# Substitutions in an antibody Fv against TerB

Our target is the tellurite resistance protein TerB from Geobacteraceae.

Target sequence: MSQDAVERFLGRIATDEKFRGQAKLSVSMACVNEGLVVSEEEMSALKRIDFILFELISHTIDDSIKRC

Starting Fv, numbered sequentially along each chain: VH: QVQLVQSGAEVKKPGASVKVSCKASGYTFTSSLIHWVRQAPGQGLEWMGTIDPKNGLTNYAQKFQGRVSMTRDTSTSTVYMELSSLRYEDTAVYYCAREIYDSPSGLFLGSYGYFDYWGQGTLVTVSS VL: QSVLTQPASVSGSPGQSITISCTGTSSDVEDLDFLSWYQQHPGKAPKLMIYEVSKRASGVSSRFSGSKSGNTASLTISGLQAEDEADYYCFSKANSSNNVFGGGTKLTVL

Every structure and binding outcome here is a computer prediction, with no laboratory measurement behind it.

## Heavy S103R and L109I

We begin in CDR-H3, where heavy S103 has no steady contact and heavy L109 grazes the target's I52. S103R with L109I: essentially no change in predicted binding. I109 packs against I52, while R103 finds no lasting partner. Trading one hydrophobic isomer for another seems to offer little, and we keep the starting design.

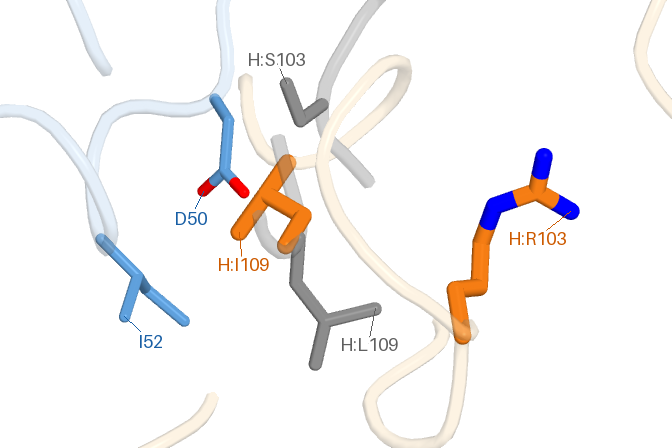
Heavy L109I and S103R near target D50 and I52, with old side chains gray, new ones orange and target residues blue. Here and below, any dashes link polar atoms that lie close in one sampled model; some don't hold up in repeat predictions, and the text doesn't count them.

## Heavy N59F, light D31S and N95Y

Heavy N59 rests on the target's L25. Light D31 brushes target S44 and R48, and light N95 brushes S28. With N59F, D31S and N95Y, the predicted affinity rises.

F59 spreads across target L25, S26 and M29, Y95 packs on S28 and M43, and S31 only skims S44. Elsewhere, light D33 gains a hydrogen bond to target S44, light K93 one to the L25 backbone, and light E52 a salt bridge to R48. The rings plausibly cover exposed hydrophobic surface, though we cannot yet divide the credit. We carry all three forward.

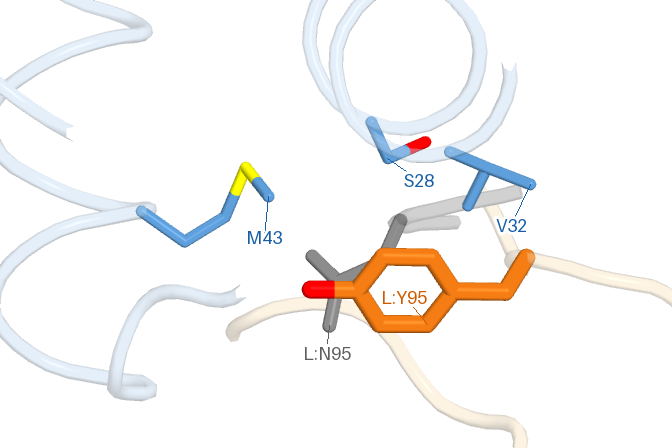
Light N95Y with target S28, V32 and M43.

## Light F34W

Light F34 lies against the target's K47 and R48. In this binder, F34W is predicted to reduce binding sharply. No reliable complex emerges, so we have no new contacts to inspect. Perhaps a phenyl ring suits the aliphatic stems of those basic residues and an indole is too bulky. F34 stays.

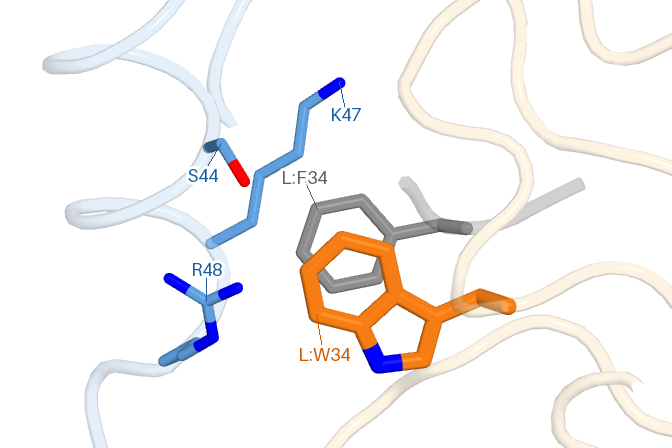
Light F34W with target S44, K47 and R48.

## Heavy K54R and L107Y

Heavy K54 forms a salt bridge with the target's E55, and heavy L107 just reaches D50. There is reason to expect that K54R with L107Y makes binding much weaker. The model cannot place this variant with confidence. Arginine keeps the charge, so its shape might matter, but the substitutions are not separated. We drop the pair.

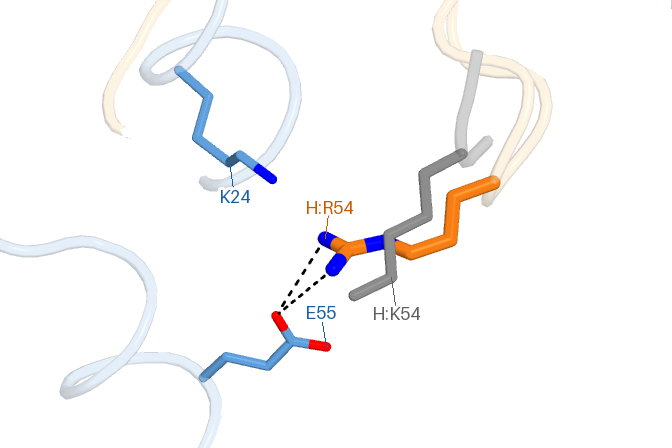
Heavy K54R with target K24 and E55.

## Heavy D52Y and T58Y

Heavy D52 pairs with the target's K24, while heavy T58 lightly touches L25. Here's the takeaway for D52Y with T58Y: predicted binding deteriorates badly, leaving no trustworthy pose. Removing the lysine's acidic partner is one likely cost, and crowding CDR-H2 with rings may be another. We keep neither.

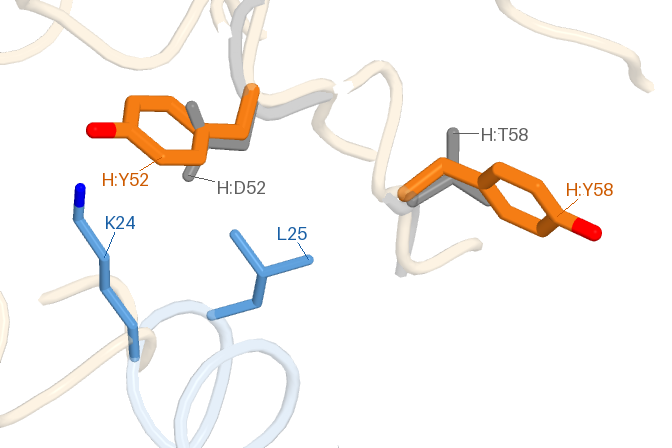
Heavy D52Y and T58Y, overlaid on the earlier pose, with target K24 and L25.

## Heavy L107Y and G110A

Heavy L107 has only its glancing contact with the target's D50, and heavy G110 grazes K24 and F51. L107Y with G110A: a better binder, by prediction.

Y107 now packs on D50 and A110 on F51, although heavy K54 loses its bridge to target E55. Alanine's methyl may fill a small hydrophobic gap and steady the loop. Since Y107 is tolerated here, suspicion for the earlier setback shifts toward K54R. This becomes the best design so far.

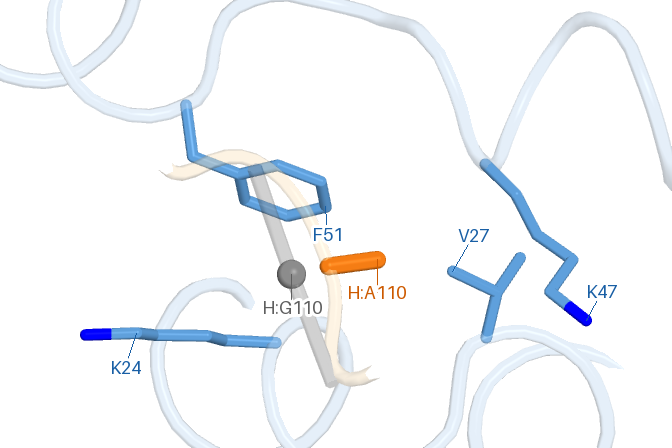
Heavy G110A with target K24, V27, K47 and F51.

## Heavy I100F

Heavy I100 makes no lasting contact with the target. With I100F, the computed affinity stays about where it was. F100 finds no partner either, and heavy Y107 shifts from target D50 to I52. The extra bulk apparently adds no useful surface, so we retain I100.

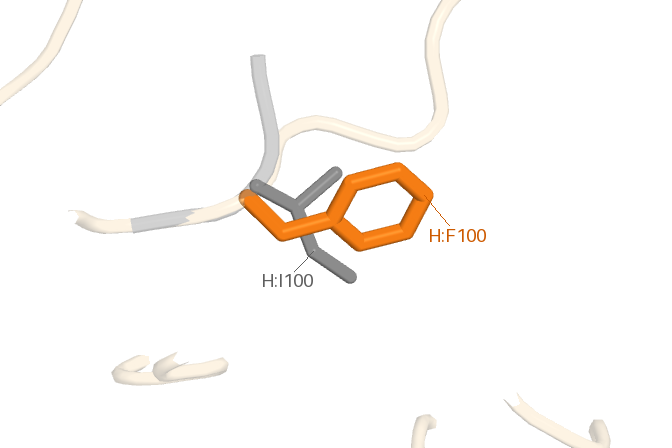
Heavy I100F, with no target residue close enough to draw.

## Heavy F59N and I100F

Heavy F59 covers the target's L25, S26 and M29, while heavy I100 stays clear of the interface. In this binder, F59N with I100F reduces modelled binding.

N59 reaches only L25. Light K93 loses its bond to the L25 backbone, and light Y95 leaves target M43. Because I100F alone is about neutral, the missing ring at 59 is the likely cause. Neither substitution is kept.

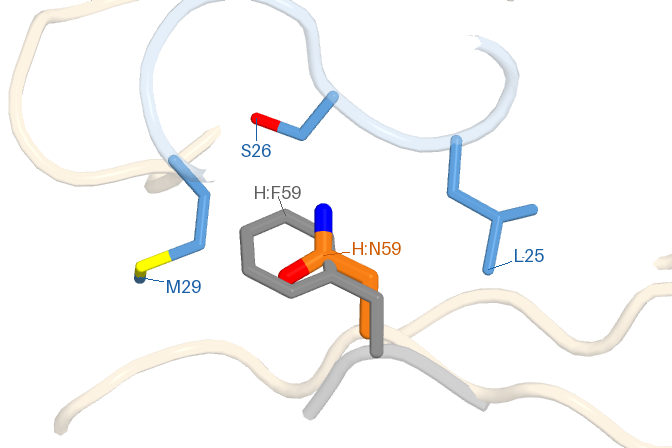
Heavy F59N with target L25, S26 and M29.

## Heavy A110F and S111L, light A94Y

Heavy A110 sits against the target's F51. Heavy S111 packs on target L25 and makes a backbone-to-backbone hydrogen bond with K24, and light A94 skims S28. We can expect A110F, S111L and A94Y together to make binding far weaker. No dependable pose remains. Each enlarges a small residue near the target, so crowding is plausible, and we discard them.

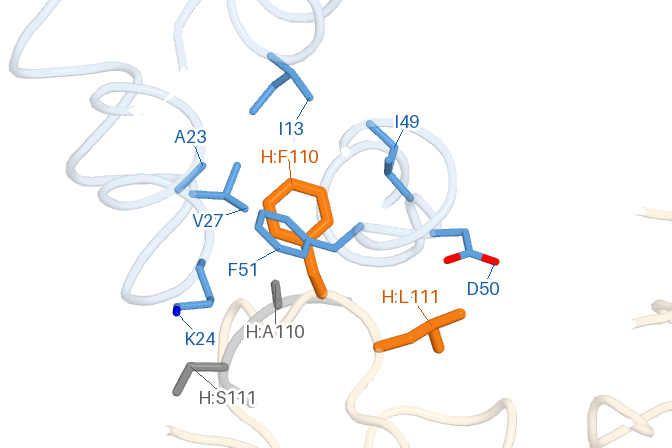
Heavy A110F and S111L with target residues including K24, V27 and F51.

## Light A94K and Y95W

Light A94 grazes the target's S28, and light Y95 rests on S28 and M43. The takeaway for A94K with Y95W: computed binding deteriorates severely, with no convincing complex. The added bulk may not fit, or the lysine may be repelled by target K47. The best design so far is unchanged.

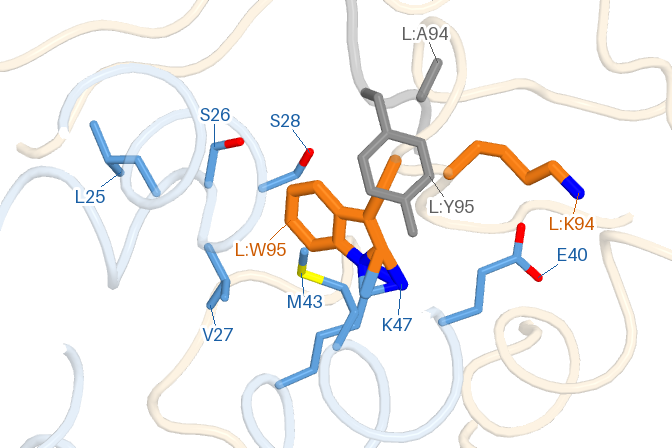
Light Y95W and A94K with target residues including S28, M43 and K47.

## Heavy L57I, light F34Y and A94H

Heavy L57 packs on the target's G21, light F34 on S44, K47 and R48, and light A94 barely meets S28. L57I, F34Y and A94H: a much worse predicted binder. Without a credible pose, the contacts offer no explanation. Even conservative changes could upset a close fit, but we cannot single one out, and we keep none.

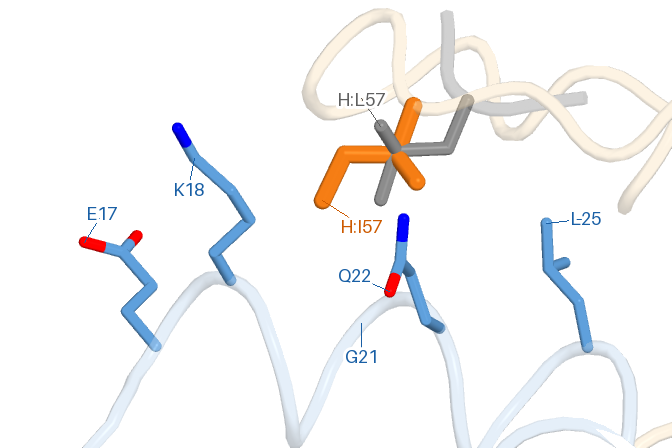
Heavy L57I with target residues including K18, G21 and L25.

## Heavy S111A and light F34V

Heavy S111 holds the target's K24 backbone and touches L25, while light F34 spans S44, K47 and R48. With S111A and F34V, the predicted affinity falls steeply, and the pose becomes uncertain. Alanine can still make a backbone bond, so the lost hydroxyl or valine's shorter reach may matter more. We set both aside.

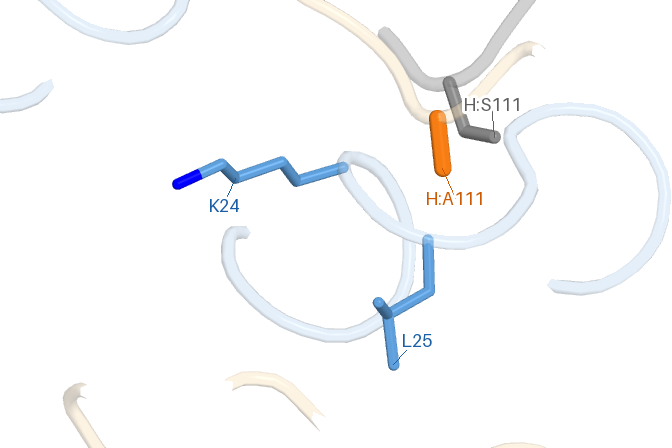
Heavy S111A with target K24 and L25.

## Heavy Y112H, light D33T and F34L

Heavy Y112 packs on the target's K47 and hydrogen-bonds to its backbone. Light D33 bonds to target S44, beside light F34 on S44, K47 and R48. In this binder, Y112H, D33T and F34L greatly reduce predicted binding. No reliable pose is found, possibly because all three disturb the grip on one helix. We retain the previous residues.

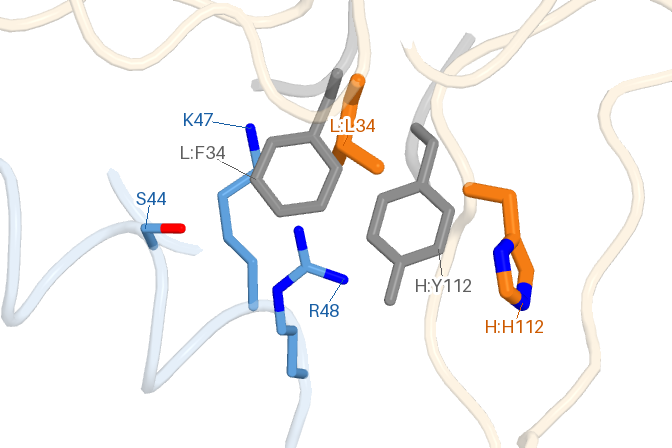
Light F34L and heavy Y112H, overlaid on the earlier pose, with target S44, K47 and R48.

## Heavy F59Y, S111R and Y112H

Heavy F59 lies over the target's L25, S26 and M29, heavy S111 meets K24 and L25, and heavy Y112 holds K47. There is reason to expect that F59Y, S111R and Y112H make binding much weaker. The complex is again unresolved. Arginine near target K24 could bring crowding and repulsion, though the other substitutions may contribute. None goes forward.

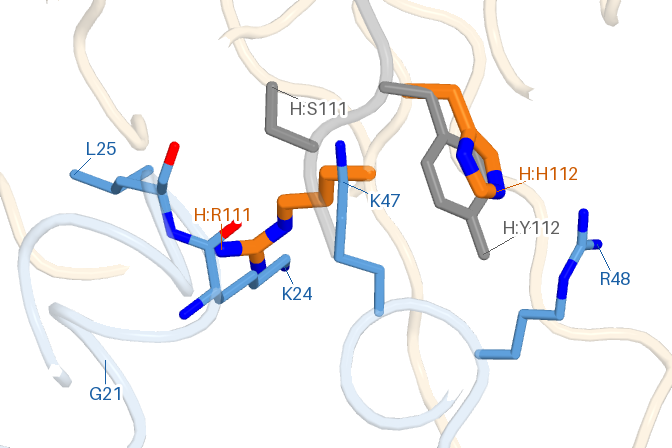
Heavy S111R and Y112H, overlaid on the earlier pose, with target residues including K24, L25 and K47.

## Heavy D52N and S111A

Both residues engage the target's K24, heavy D52 through charge and heavy S111 through the backbone. Here's the takeaway for D52N with S111A: modelled binding deteriorates drastically, and no pose is convincing. Asparagine keeps roughly the shape but cannot form the salt bridge. That suggests the charge matters, although S111A may share the blame. We reject the pair.

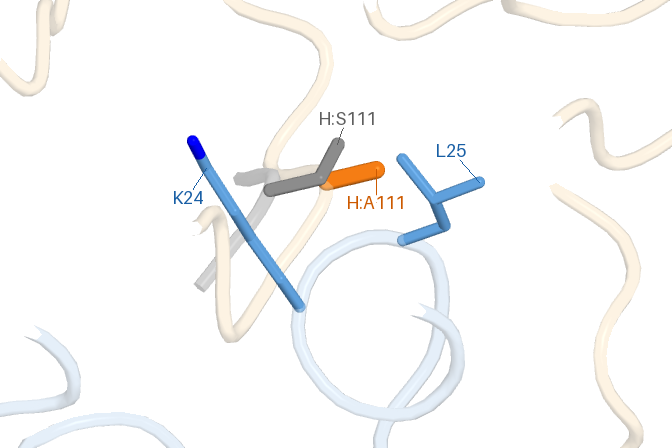
Heavy S111A, overlaid on the earlier pose, with target K24 and L25.

## Light K93E

Light K93 donates a hydrogen bond to the backbone of the target's L25. K93E: a better predicted binder.

E93 hydrogen-bonds to target S26 and forms a salt bridge with K47. Some packing is lost, as heavy Y107 leaves target D50 and light E30 and Y95 no longer pack on S28. Turning likely repulsion from K47 into attraction seems to outweigh that, and we keep it.

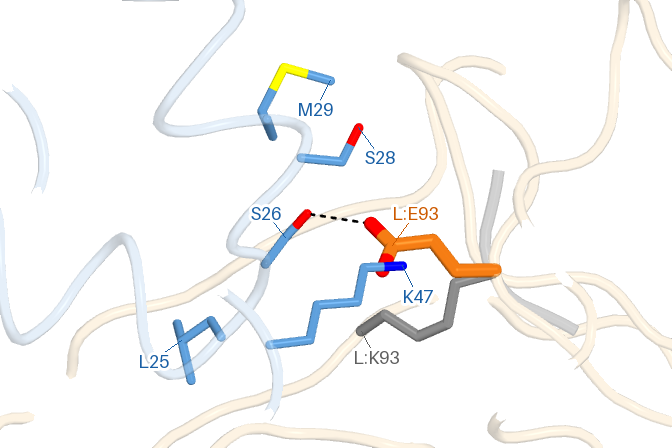
Light K93E with target L25, S26, S28, M29 and K47.

## The resulting design

The best design overall carries heavy N59F, L107Y and G110A with light D31S, K93E and N95Y. It is predicted to bind far better than the starting Fv, though its modelled interface is only moderately certain.

Final sequence: VH: QVQLVQSGAEVKKPGASVKVSCKASGYTFTSSLIHWVRQAPGQGLEWMGTIDPKNGLTFYAQKFQGRVSMTRDTSTSTVYMELSSLRYEDTAVYYCAREIYDSPSGYFLASYGYFDYWGQGTLVTVSS VL: QSVLTQPASVSGSPGQSITISCTGTSSDVESLDFLSWYQQHPGKAPKLMIYEVSKRASGVSSRFSGSKSGNTASLTISGLQAEDEADYYCFSEAYSSNNVFGGGTKLTVL

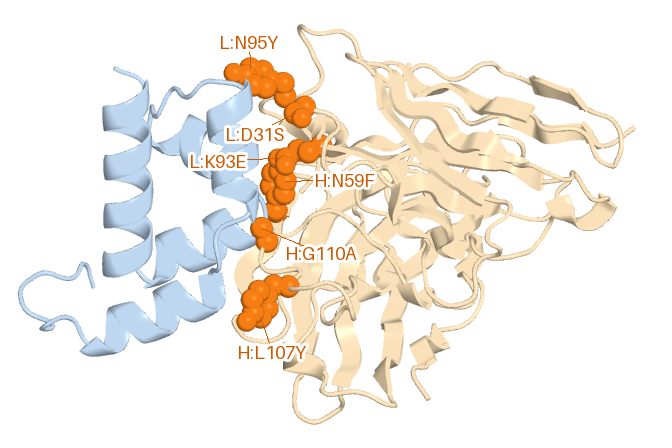
The final complex, with the target pale blue, the binder pale orange and side chains that differ from the start as orange spheres.

## What TerB asks of a binder

The predictions favor acidic partners for the target's basic residues: heavy D52 for K24, light E30 and E93 for K47, and light E52 for R48. Heavy K54 meets target E55 in the final model, although that bridge comes and goes.

They also favor hydrophobic cover for target L25 and M29, especially a phenylalanine at heavy 59, supported by heavy L33 on L25. Light F34 and heavy Y112 supply rings along the target's S44 to R48 stretch, where light D33 adds a hydrogen bond. Small residues appear to suit heavy 110 and 111, against target F51 and the K24 backbone.

Avoid tryptophan at light 34, and be wary of replacing heavy D52, S111 or Y112, or enlarging light A94. Every variant that does so has much weaker predicted binding, but apart from F34W these substitutions come only in combinations, so their individual costs remain uncertain.